Designing a minibinder against N-alpha-acetyltransferase 40

The target was N-alpha-acetyltransferase 40 from Bacillota, or possibly one domain of it. Its binding site was a helical surface beside a loop, with a small nonpolar patch bordered by charged side chains.

Target sequence: MEIRRLKPTDSQKVIEMVKTFRTDTSNPGAAERFLQNDSNYIVACIEAERIVGFVLGYRLQRYDGQDDMIYIYEVSVLEEYRQRGIGKKMINELIGICKENKILKIFLITNKSNKPAVCLYESTGAKASHDDDIVYWYNML

Starting binder, 85 residues: MSKYFKEALSALEKLKALLEEPNPDVDKAMDIGIDYVRAYNELGIEGLAEEADEFDNLLSSEPDEEFLDKAADFVEIALKYYRSQ

Predicted structure:
């Protein structure tokens, strides 16, 4: 079992990951392009050349030269691999990468009703935001 | 005695009482378990490190059919520890 940030050479593993964690994909080239973008982060747990869990994040740059931050978009672990601390290990790996690269903040959005996610993030040192924060969506469909 | 010690013990006693009900509410058990973990993390004690880590892994995953039994096992061990302090 290995936990690390994926590189462009991991594109085939990502293609297989998409099939396992989502219903379908028809764009194999997308994985390589995604990994080639230095602002894109996938920290994965790999067992027998297979991704069994991942953290997807985006490095957000600032126009004024202030420190970058990472937005965690998704955390997932295959059902049969849960309760082993894999989510915590992947998040701690990402935190370590951030410290090494002077990325001083990570944020994410989750639901208070998602109790496993709340526990995961708090146990890895996250603090909840102010109660009056709100997320707005624009739907361009 | 730290307020976090009292909070951790109170959470464990609430969780024990819930788990002894005929059909324990899993969502409620998770809420109380998370209250315990928050208090435990503030305490910084060494005495339950392995058991607390396993319980944290249980709470940070979607509950399965073994959740209530595993939670009860932890509560028994943890209450022994806290009551001996």
């Amino acid at each position: 079992m290995e936990i690390r940030r994926l590189k462009p050479t991991d594109s085939q593993k990502v293609i297989e990951m998409v099939k396992t964690f989502r219903t379908d994909t028809s764009n194999p080239g997308a994985a390589e392009r995604f990994l080639q973008n230095d602002s894109n982060y996938i920290v994965a747990c790999i067992e027998a050349e297979r991704i069994v869990g991942f953290v997807l994040g985006y490095r957000l740059q600032r126009y004024d030269g202030q420190d970058d931050m990472i937005y965690i978009y998704e955390v997932s672990v295959l059902e049969e691999y849960r309760q082993r601390g894999i989510g915590k290990k992947m998040i701690n790996e990402l935190i370590g990468i951030c410290k090494e690269n002077k990325i001083l903040k990570i944020f994410l959005i989750t639901n208070k009703s998602n109790k496993p996610a709340v526990c995961l993030y708090e146990s890895t040192g996250a603090k909840a935001s102010h109660d009056d924060d709100i997320v707005y969506w624009y739907n361009m469909l | 005695m730290s307020k976090y010690f009292k909070e951790a013990l109170s959470a464990l006693e609430k969780l024990k009482a819930l788990l002894e009900e005929p059909n324990p509410d899993v969502d409620k058990a998770m809420d109380i378990g998370i209250d315990y973990v928050r208090a435990y993390n503030e305490l910084g004690i060494e005495g339950l490190a392995e058991e607390a880590d396993e319980f944290d892994n249980l709470l940070s995953s979607e509950p399965d059919e073994e959740f209530l039994d595993k939670a009860a096992d932890f509560v028994e061990i943890a209450l022994k520890y806290y009551r001996s302090q």

All structures and binding outcomes described here were computed predictions, not measurements.

Initially, the binder's Ile34, Leu59 and Ser60 surrounded target Cys119. Binder Asp31 and Arg38 formed salt bridges with target Lys115 and Glu122, respectively, while binder Asp53 and Asp56 paired with target Lys88. Each round made substitutions in the template, meaning the best binder so far.

Round 1. With glutamate in place of Ser61 and phenylalanine in place of Lys70, predicted affinity fell sharply. Ser61, in a loop, and Lys70, on helix 4, had both hydrogen-bonded to target Gln83. The variant could not be placed reliably, leaving its contacts unknown and the template unchanged.

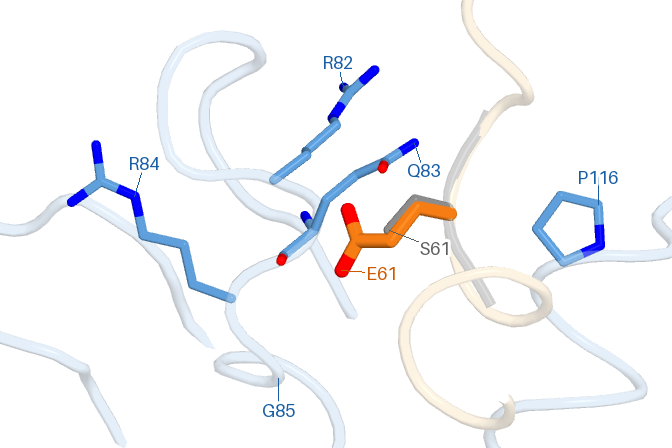
Glutamate in place of Ser61 near target Gln83 and Pro116, with the old side chain gray, the new one orange and target residues blue. Only one of the repeated predictions is pictured each time, with dashes for its possible hydrogen bonds; the text counts only contacts that most of the models share.

Round 2. Methionine in place of Asn57 and tyrosine in place of Lys70 sent computed binding far down. Asn57, on helix 3, had rested against target Gln83 and hydrogen-bonded to target Lys88. No dependable complex emerged to separate the two effects, and both substitutions were dropped.

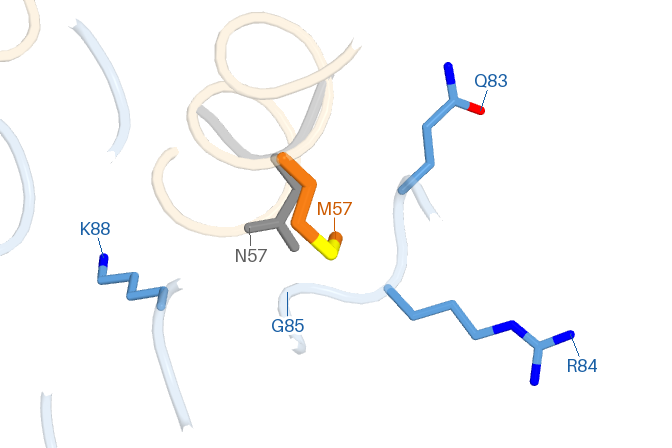
Methionine in place of Asn57, near target Gln83 and Lys88.

Round 3. Lysine in place of Arg38 and phenylalanine in place of Ser60 lowered predicted affinity. Arg38, on helix 2, had paired with target Glu122, and Ser60, on helix 3, had touched target Cys119 and Leu120. A rigid ring may have fitted poorly, but this discarded variant's position was uncertain.

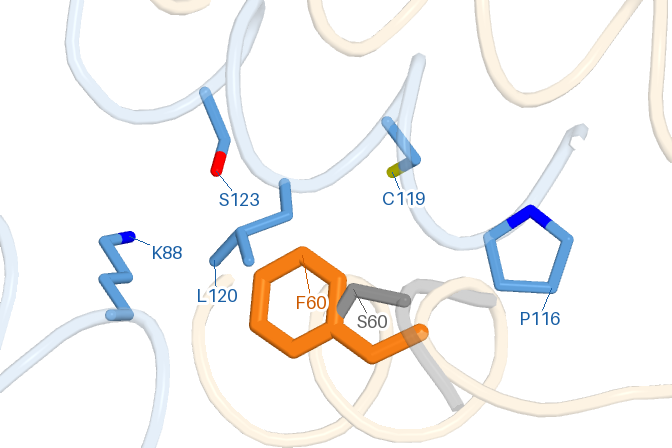
Phenylalanine in place of Ser60, near target Cys119 and Leu120.

Round 4. With glutamate in place of Ile34 and tyrosine in place of Asn57, computed binding dropped steeply, so the template stayed. Ile34, on helix 2, had lain against target Lys115 and Cys119. Burying a charge there was plausibly costly, though no reliable structure confirmed it.

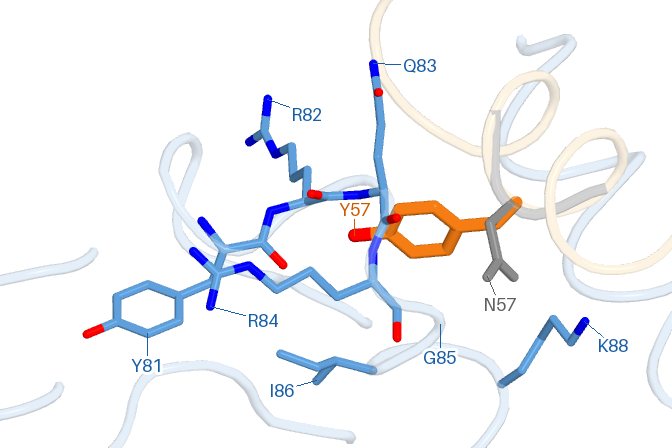
Tyrosine in place of Asn57, overlaid on the template's pose near target Gln83, Gly85 and Lys88.

Round 5. Leucine in place of Asp27 and threonine in place of Ser61 brought a large fall in predicted affinity. Asp27, on helix 2, had touched target Lys115, and Ser61 had bonded to the backbone of target Gln83. The new contacts were unresolved, and neither substitution was kept.

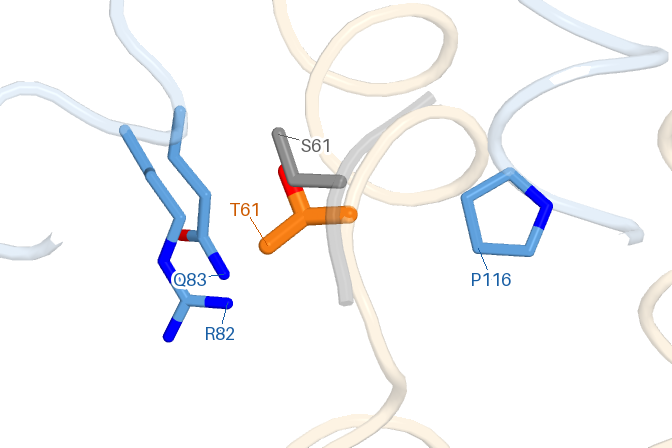
Threonine in place of Ser61, near target Arg82, Gln83 and Pro116.

Round 6. Threonine in place of both Ile34 and Ser61 took computed binding down, and the template stood. Threonine offered less nonpolar surface than Ile34 had presented to target Cys119, a possible cause, although the binding arrangement was uncertain.

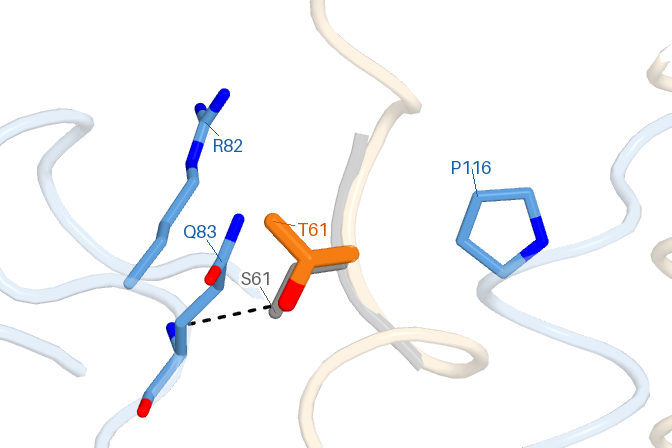
Target Arg82, Gln83 and Pro116 around threonine in place of binder Ser61.

Round 7. Aspartate in place of Glu51 and methionine in place of Asp56, both on helix 3, left predicted affinity about level. Position 51 made no lasting contact either way. Met56 leaned on target Ser123, giving up aspartate's hydrogen bond there and its salt bridge with target Lys88. New packing elsewhere, including binder Ile34 against target Val118, may have compensated. The template was retained.

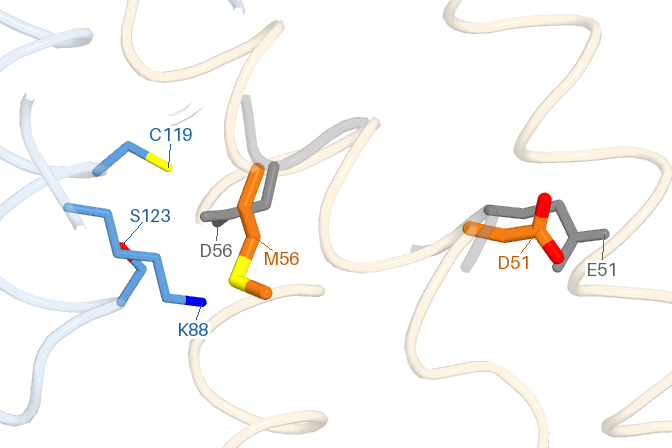
Methionine in place of Asp56 and aspartate in place of Glu51, with target Lys88 and Ser123.

Round 8. With glutamate in place of Asp56 and methionine in place of Ser60, computed binding went up, giving a new template. Glu56 preserved the bridge to target Lys88, while Met60 met target Cys119 and Leu120, probably covering them better with its flexible nonpolar chain. Binder Val37 gained contact with target Cys119 and Ser123, although binder Asp53 lost its bridge. Neither substitution could be credited alone.

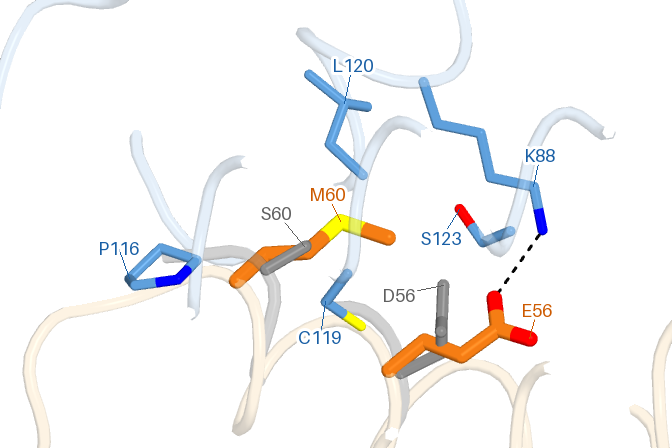
Methionine in place of Ser60 and glutamate in place of Asp56, with target Lys88, Cys119 and Leu120.

Round 9. Aspartate in place of Ser61 and phenylalanine in place of Leu68 made little difference to predicted affinity. Like serine, Asp61 touched and hydrogen-bonded to target Gln83, and it also reached target Arg82. Position 68, on helix 4, had no steady contact before or after. Neither change was carried forward.

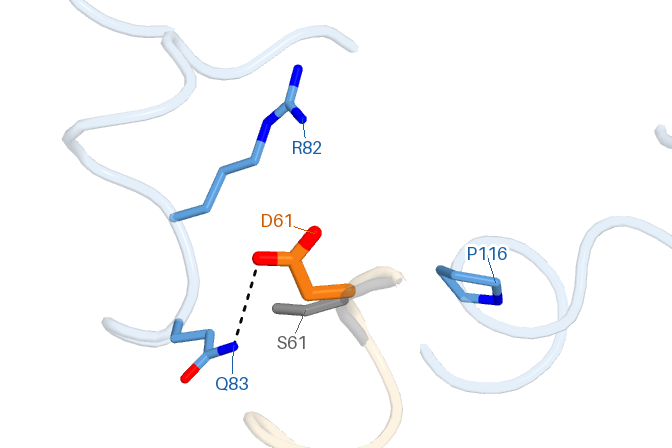
Aspartate in place of Ser61, near target Arg82 and Gln83.

Round 10. Glutamine in place of Met30, glycine in place of Glu42 and leucine in place of Asn57 raised predicted affinity, and all entered the template. On helix 2, Gln30 still lay against target Lys115, while Gly42 gave up a salt bridge with target Lys127. Leu57 stayed against target Gln83 but lacked asparagine's hydrogen bonds to the target backbone at Gln83 and Gly85. These contacts did not explain the gain.

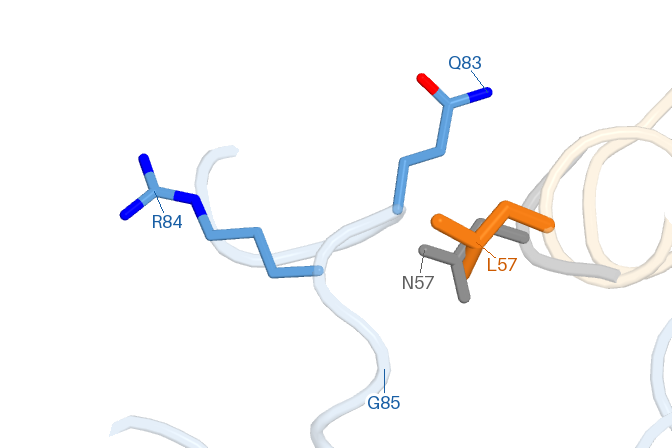
Leucine in place of Asn57, near target Gln83, Arg84 and Gly85.

Round 11. With isoleucine in place of Glu56 and glycine in place of Glu62, computed binding went far down, and both were rejected. Ile56 touched target Ser123 instead of pairing with target Lys88, and loop position 62 lost a faint contact with target Pro116. Since Met56 had been tolerated without that bridge, isoleucine's branched shape or a looser loop may have contributed.

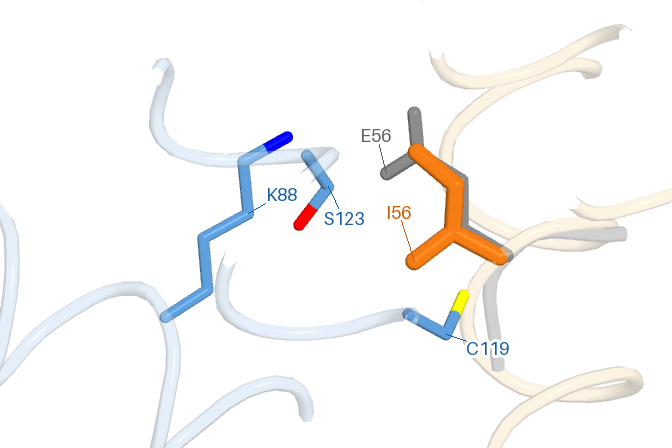
Isoleucine in place of Glu56, near target Lys88 and Ser123.

Round 12. Histidine in place of Asp31 and aspartate in place of Glu56 cut predicted affinity severely, leaving the template as it was. Asp31, on helix 2, had paired with target Lys115, and Glu56 with target Lys88. The new contacts were uncertain, but Asp56 had formed its bridge earlier, making the lost charge at 31 the likelier cause.

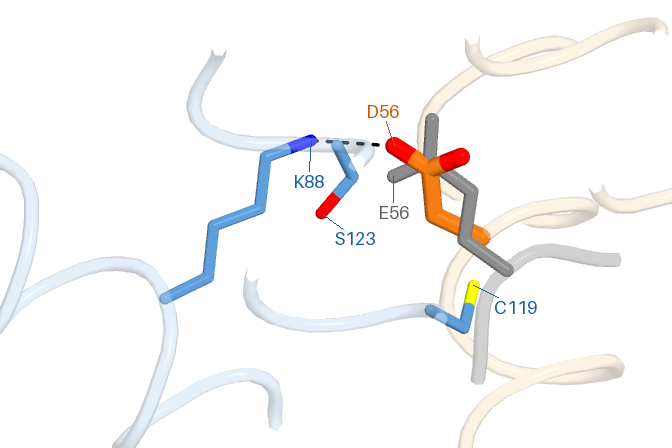
Aspartate in place of Glu56, near target Lys88 and Ser123.

Round 13. With tryptophan in place of Asp31, glutamine in place of Arg38 and phenylalanine in place of Leu59, computed binding plunged. The substitutions removed the charges facing target Lys115 and Glu122 and enlarged a helix 3 side chain that had met target Cys119. No trustworthy complex resulted, and none was kept.

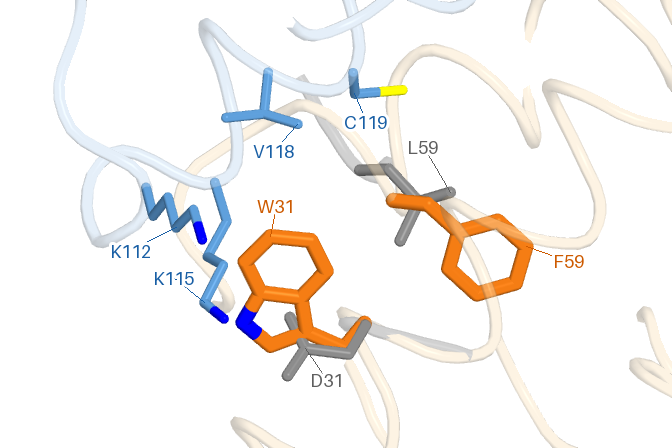
Tryptophan in place of Asp31 and phenylalanine in place of Leu59, overlaid on the template's pose near target Lys115 and Cys119.

Round 14. Leucine in place of Val37 and glutamine in place of Leu59 greatly lowered predicted affinity and were discarded. Val37, on helix 2, and Leu59 had both touched target Cys119. Added bulk or polarity may have disrupted that cluster, though the variant's placement was unreliable.

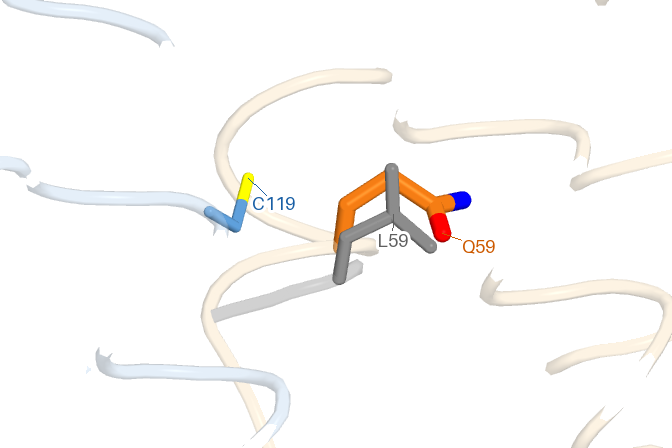
Glutamine in place of Leu59, beside target Cys119.

Round 15. With glutamate in place of Asp53 and aspartate in place of Ser61, predicted affinity rose, and the variant became the template. Position 53, on helix 3, had no stable contact in either form. Asp61 lost serine's hydrogen bond to target Gln83 and only grazed target Arg82, Gln83 and Pro116, while the backbone of binder Leu57 gained a bond to that glutamine. The cause remained unclear, since the round 9 pair containing Asp61 had been neutral.

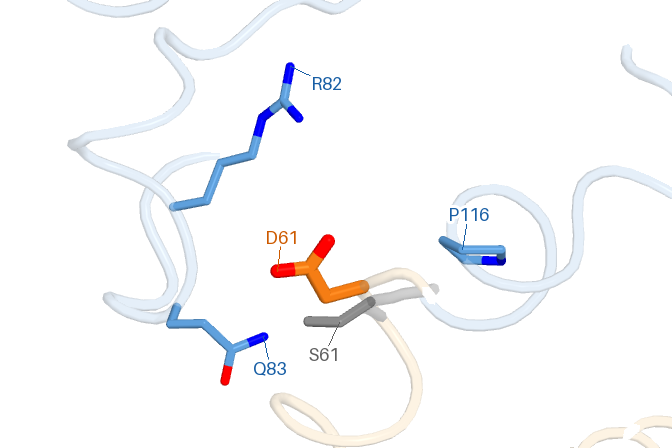
Aspartate in place of Ser61, with target Arg82, Gln83 and Pro116.

Round 16. Lysine in place of Leu57 and isoleucine in place of Leu59 drove computed binding steeply down, so the template held. The leucines had contacted target Gln83 and Cys119, respectively. Repulsion from nearby target arginines or altered packing was conceivable, but the new geometry was undetermined.

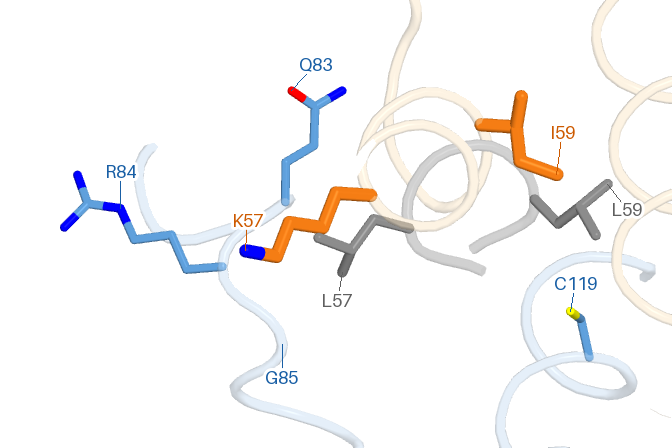
Lysine in place of Leu57 and isoleucine in place of Leu59, with target Gln83, Arg84 and Cys119.

Round 17. Phenylalanine in place of Leu59, glycine in place of Asp61 and tryptophan in place of Glu62 made predicted affinity fall heavily, and none was adopted. Both loop residues had only brushed the target, so crowding where Leu59 had met target Cys119 was a reasonable suspicion, without a reliable structure to test it.

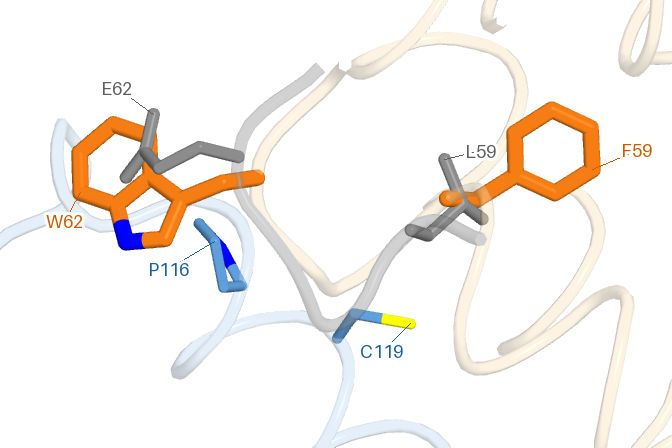
Tryptophan in place of Glu62 and phenylalanine in place of Leu59, overlaid on the template's pose near target Pro116 and Cys119.

The best design came from round 15, with a confidently modelled interface and predicted binding far above the start. It carried the new residues Gln30, Gly42, Glu53, Glu56, Leu57, Met60 and Asp61.

Final binder: MSKYFKEALSALEKLKALLEEPNPDVDKAQDIGIDYVRAYNGLGIEGLAEEAEEFELLLMDEPDEEFLDKAADFVEIALKYYRSQ

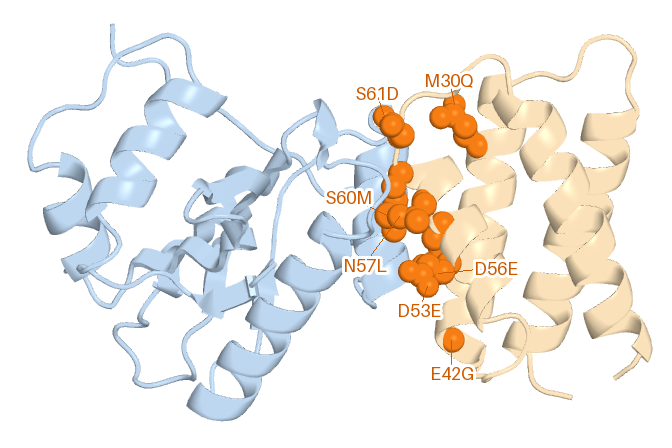
The whole final complex, with the target pale blue, the binder pale orange and side chains differing from the start as orange spheres.

The predictions favored a nonpolar cluster of binder Ile34, Val37, Leu59 and Met60 around target Cys119, extending to target Val118, Leu120 and Ser123. Around it they favored complementary charges, with binder Asp31, Arg38 and Glu56 facing target Lys115, Glu122 and Lys88, respectively. Binder Leu57 lay against target Gln83, and binder Gln30 against target Lys115. They disfavored variants with polar residues at binder position 34, a ring at 60, an uncharged replacement at 31, or any tested replacement of Leu59 or Lys70. Because substitutions always came in groups, these preferences for individual positions remained inferences.